Researcher: The target is a Roadblock/LC7 domain-containing protein from Myxococcia, with the sequence MTMPRRFVPQRDFPRTGFTAALRRLVEDVPGLQAVAFCDEEGEVVDYHSYLDPYETKVAGAVLGLLLATVQREAPRLASGGVRELVVLTDQHVLFVRRSVGDYFLAGVMEAGGALGKLLAALDATEAHLLTEAGL

The starting minibinder is GRLIVEIPNLAKKTIEDYKESVKKDLTKEGGLTGFVAMILVAVMEKGNNPEKAKEPIEEIPEFFREMADEYLRRQ

The two are predicted to dock like this:
Amino acid sequence: MTMPRRFVPQRDFPRTGFTAALRRLVEDVPGLQAVAFCDEEGEVVDYHSYLDPYETKVAGAVLGLLLATVQREAPRLASGGVRELVVLTDQHVLFVRRSVGDYFLAGVMEAGGALGKLLAALDATEAHLLTEAGL
Amino acid sequence: GRLIVEIPNLAKKTIEDYKESVKKDLTKEGGLTGFVAMILVAVMEKGNNPEKAKEPIEEIPEFFREMADEYLRRQ
Repeated sequence: MTMPRRFVPQRDFPRTGFTAALRRLVEDVPGLQAVAFCDEEGEVVDYHSYLDPYETKVAGAVLGLLLATVQREAPRLASGGVRELVVLTDQHVLFVRRSVGDYFLAGVMEAGGALGKLLAALDATEAHLLTEAGL
Repeated sequence: GRLIVEIPNLAKKTIEDYKESVKKDLTKEGGLTGFVAMILVAVMEKGNNPEKAKEPIEEIPEFFREMADEYLRRQ
């Protein structure tokens, strides 16, 4: 299996205290292409991504809207509340997870990426992000 | 909870295709999967404008509510 080149496009705003946790997640999970930590409005607080910054922000906004819509409507089927959503497509794995304060963590993974590693790492990543936020 | 849905032909199906699929297999899993798929297709159709990606999609939640009501009635 060929190791892909891991270029990080130039950031469009300065790093924050959140950057290290996001970078670690992307670097440690094979196939993970992009993660964004977003506020309630869907605006990116910080991110780490091998994708163009614009594409990463679009993914964050899309996934935030998707999660909010699912969270609002899914209880109508008498299901439990949805905090995390994972969408498996033939080309990508999309994920989004609600956090404290209505923030969310969103990301894009290659199909065939290490989904088990991603899911196992989300609690620790969230804990680091919340520590940086003083929560 | 964690919801995992599989949508293997996302880019090849329309919102109407997903509506038909939900009607044919009216289950909790099928309803949730179809709902997620329809929202993603709708957003992708708007998806070249990030500001518009934040707007709610009204028709799809109404369809979902109708199918959820029918599902619960059949229980």

Modeller: Every structure and every effect on binding described here comes from computation, not experiment.

Researcher: What does R to E at position 65, in the binder's third helix, do?

Modeller: It is predicted to be very damaging. Binder R65 forms a salt bridge with target E73, despite lying near the like-charged R76. Glutamate pairs with R76 instead but gives up E73, and other binder contacts along that target helix disappear. The original pairing seems the more useful.

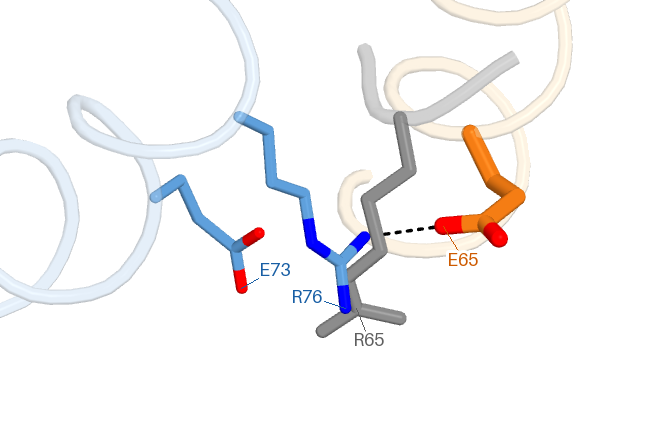
R to E at position 65 beside target E73 and R76, with the old side chain gray, the new one orange and target residues blue. These views use one predicted model apiece and draw its polar contacts as dashes; the discussion ignores those that don't recur across predictions.

Researcher: And P to L at position 8, in the loop after the binder's strand?

Modeller: That design ranks far worse. The proline only grazes target L88 and D90, yet with leucine the binder cannot be placed reliably. Proline's rigidity may help shape the loop.

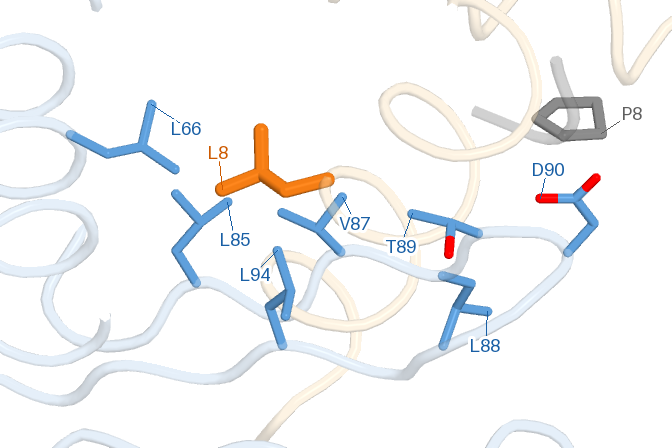
P to L at position 8, overlaid on the template's pose, near target L88, T89 and D90.

Researcher: What about V to F at position 36, in the second helix?

Modeller: The calculation strongly disfavors it. Binder V36 rests against target L66, and the mutant has no dependable binding pose. An aromatic ring is probably too bulky here.

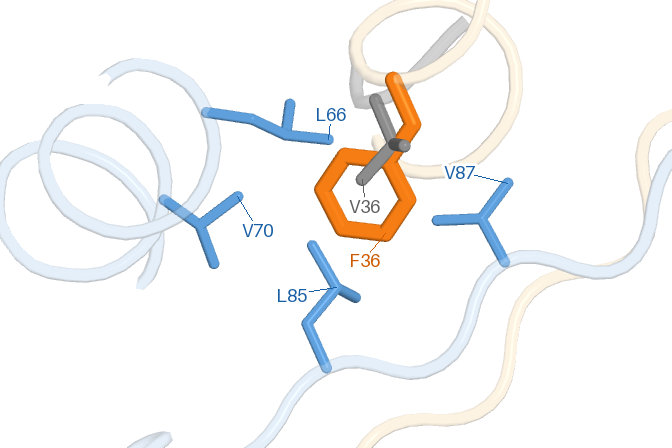
V to F at position 36, with target L66, V70, L85 and V87.

Researcher: How does G to E at position 1 fare together with L to G at position 32?

Modeller: Far worse than the template. Binder G1 makes backbone hydrogen bonds with target G81, R83 and E84, while binder L32 covers target A74 and L77. The double mutant's placement is uncertain, and either mutation could be responsible.

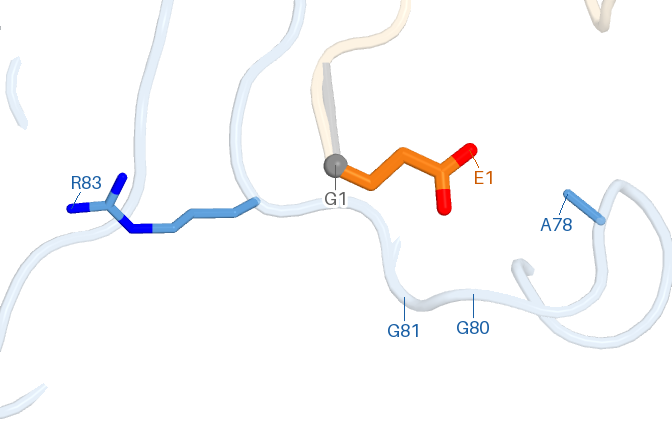
G to E at position 1, with target A78, G80, G81 and R83.

Researcher: What happens with R to H at position 2, in the strand?

Modeller: It is predicted to be highly damaging. Binder R2 forms a salt bridge with target E84 and lies against L119. The shorter, mostly neutral histidine still touches E84 but does neither, and its neighbours lose contact with target G81 and V82. Reach and charge both appear to matter.

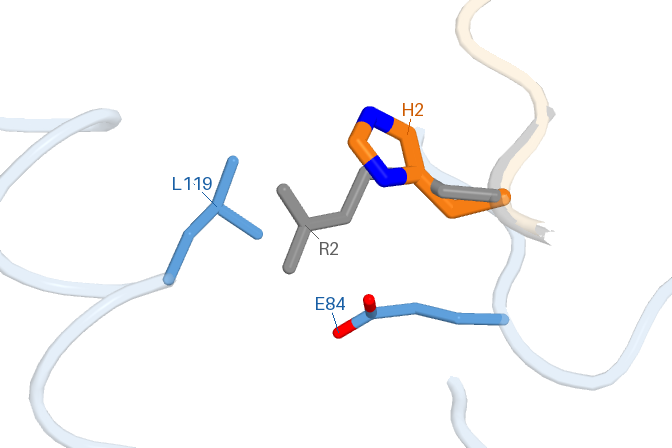
R to H at position 2, with target E84 and L119.

Researcher: And P to V at position 50, early in the third helix?

Modeller: It ranks much worse. The proline sits against target Y54. Valine keeps that contact, adds a backbone hydrogen bond to it and reaches target K57 and V58. Elsewhere, binder I57 gains target L65, but binder L32 loses target L77 and binder F64 loses target A74. The local gains may come with a less favorable overall fit.

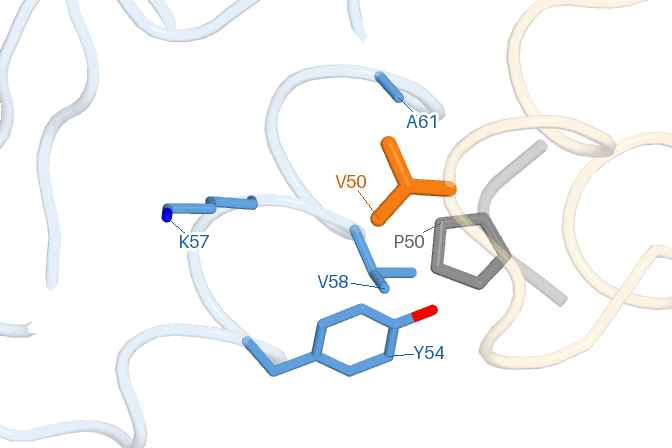
P to V at position 50, with target Y54, K57, V58 and A61.

Researcher: What of F to I at position 64, further along that helix?

Modeller: It is heavily disfavored. The binder's ring spans target E73, A74 and L77, whereas isoleucine reaches only E73. Binder K28 and L32 also leave target L77, and binder F35 shifts toward it from target T69. The broad ring plausibly organizes this patch.

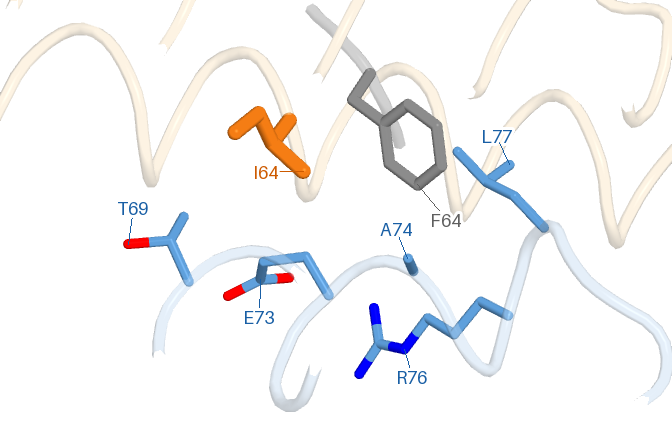
F to I at position 64, with target E73, A74 and L77.

Researcher: How about L to W at position 32, in the second helix?

Modeller: That ranks far below the template. Tryptophan retains leucine's contacts with target A74 and L77 and adds V70, but binder L3 loses target V82 and binder F64 loses target A74. The larger side chain may crowd out its neighbours.

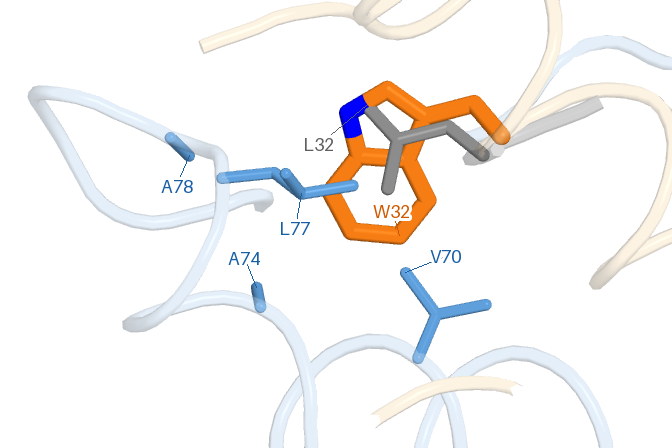
L to W at position 32, with target V70, A74, L77 and A78.

Researcher: And V to A at position 5, in the strand?

Modeller: The predicted damage is large. Binder V5 pairs its backbone with target V86 and L88 and sets its side chain against V87. With alanine, no trustworthy pose emerges. Alanine can make the same hydrogen bonds, so its smaller surface and weaker strand preference are likelier causes.

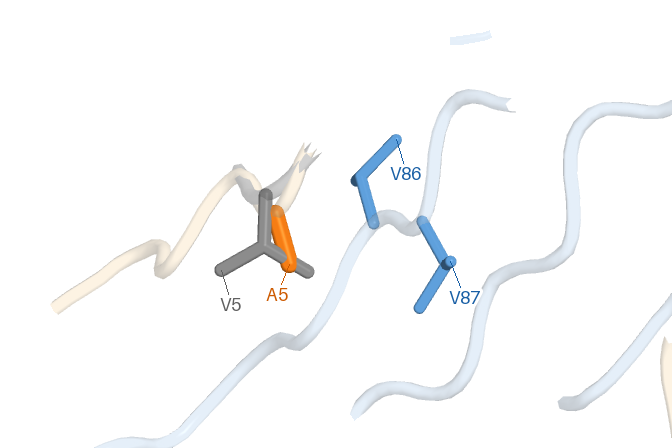
V to A at position 5, with target V86 and V87.

Researcher: What about A to K at position 53 with D to Y at position 69, both in the third helix?

Modeller: The pair ranks far worse. Binder A53 only brushes target V62 and L65, as binder D69 does target R76, yet the mutant's pose is unreliable. Such light contacts do not explain the result or single out either mutation.

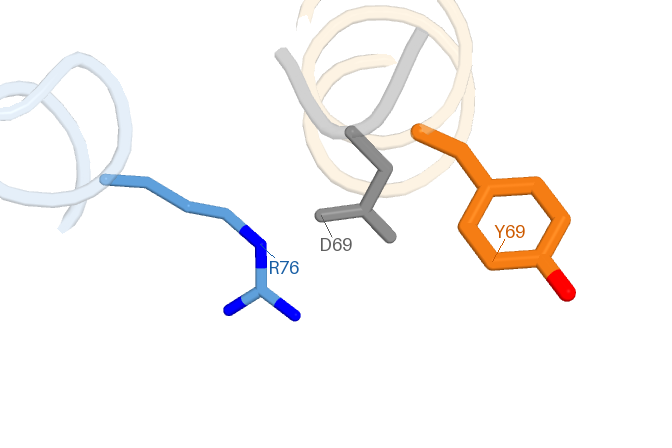
D to Y at position 69, overlaid on the template's pose, beside target R76.

Researcher: What does V to L at position 43, in the second helix, do?

Modeller: It is predicted to be advantageous, and this design becomes the template. Valine meets only target V62, while leucine extends to L65 and L66 too. The longer side chain seems to fill available hydrophobic space.

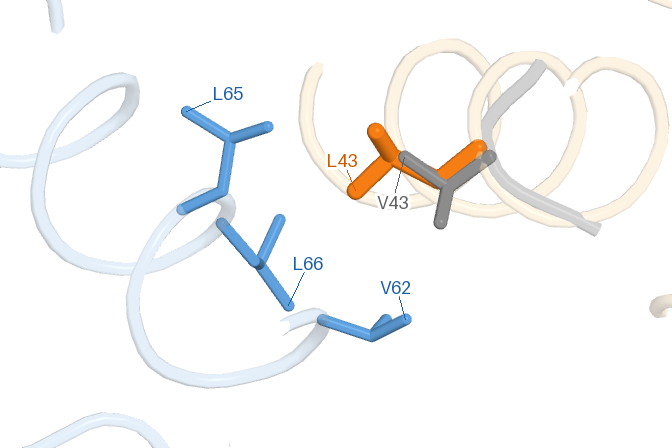
V to L at position 43, with target V62, L65 and L66.

Researcher: And F to H at position 64 with A to L at position 68?

Modeller: The calculation strongly disfavors them and gives no reliable pose. In the template, binder F64 covers target E73, A74 and L77, and binder A68 sits against target R76 and L77. A more polar ring or added bulk could upset this patch, but their effects cannot be separated.

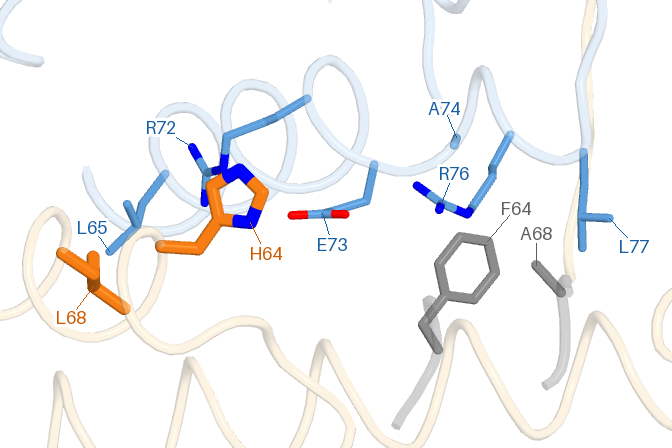
F to H at position 64 and A to L at position 68, overlaid on the template's pose, near target E73, A74, R76 and L77.

Researcher: How does A to K at position 11, in the loop after the strand, fare?

Modeller: It is predicted to be tolerated, ranking about level with the template, which stays unchanged. Alanine has no consistent target contact, and lysine merely skims target Q91, so this position seems peripheral.

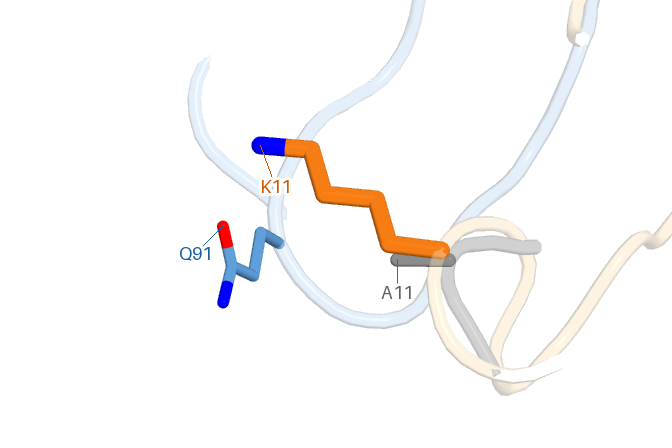
A to K at position 11, with target Q91.

Researcher: What about F to P at position 35, in the second helix?

Modeller: It ranks much worse. Binder F35 lies across target T69, V70 and E73, and the proline design has no convincing pose. Proline removes the ring and lacks the amide hydrogen for helical bonding, so it may disrupt both packing and fold.

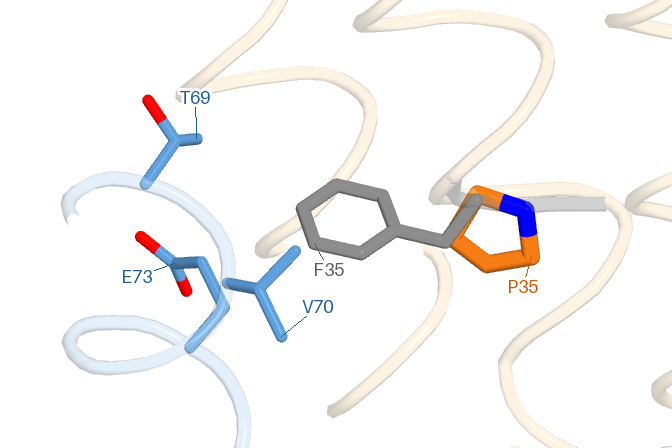
F to P at position 35, with target T69, V70 and E73.

Researcher: And Y to F at position 18, in the first helix, with P to S at position 61, in the third?

Modeller: Together they are favored, and both enter the template. Neither residue at binder position 18 steadily contacts the target, and serine touches target E73 just as proline does. Elsewhere, binder N48 gains target V58 and binder I57 gains target L65 and T69, although binder L43 loses target L66. Removing proline may let the helix settle differently, but neither mutation can be credited alone.

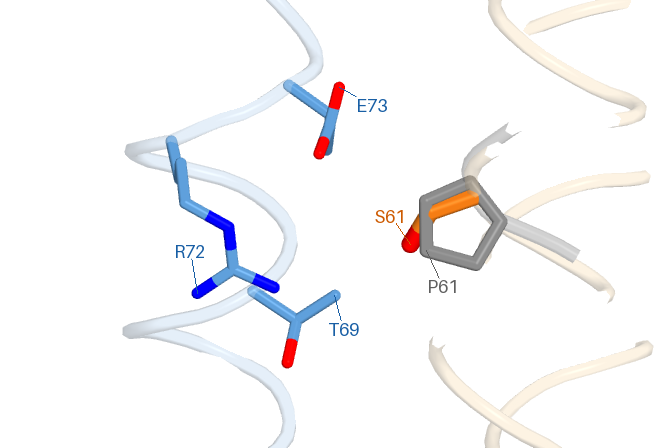
P to S at position 61, with target T69, R72 and E73.

Researcher: What happens with I to G at position 7, just past the strand?

Modeller: It is predicted to be severely damaging. Glycine keeps the backbone hydrogen bond to target L88 but loses isoleucine's contact with target V87, and binder I4 slips off target V86. Backbone pairing alone appears insufficient.

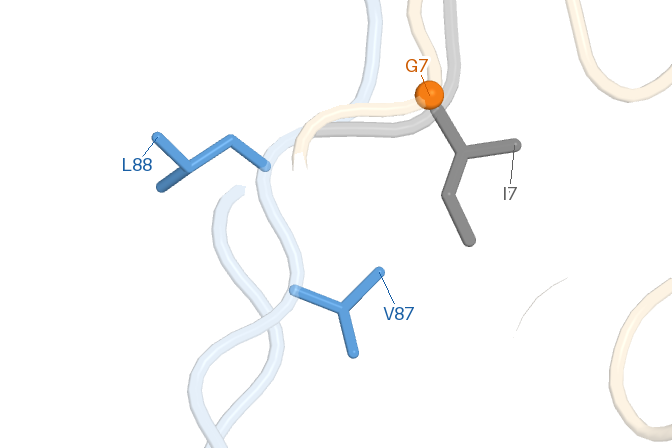
I to G at position 7, with target V87 and L88.

Researcher: Which design ranks best overall?

Modeller: The one combining V to L at position 43, Y to F at position 18 and P to S at position 61. It ranks far above the start, with a confidently predicted interface. Its sequence is GRLIVEIPNLAKKTIEDFKESVKKDLTKEGGLTGFVAMILVALMEKGNNPEKAKEPIEEISEFFREMADEYLRRQ

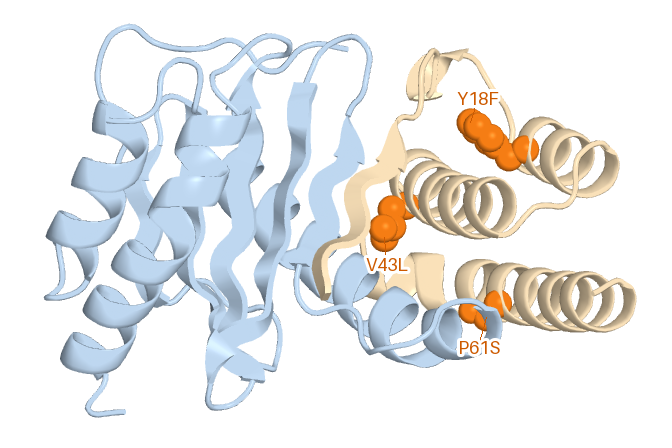
The final complex, with the target pale blue, the binder pale orange and side chains that differ from the start as orange spheres.

Researcher: What does this target want from a binder?

Modeller: The predictions favor a strand paired with the target's edge from E84 to L88, with a long, positive side chain at binder position 2 for target E84, and branched hydrophobic ones at 5 and 7 for target V87.

They also favor close hydrophobic coverage of the target helix from V62 to L77. On the binder, that means phenylalanines at 35 and 64, a compact valine at 36, and leucines at 32 and 43, with arginine at 65 facing target E73. The binder's prolines at 8 and 50 are best kept, whereas serine at 61 is favored alongside phenylalanine at 18.

The calculation disfavors large aromatics at binder positions 32 and 36, trimmed side chains at 5 and 7, proline at 35 and charge reversal at 65. Extra local contacts are no guarantee of better predicted binding, especially when others are lost around target A74 and L77.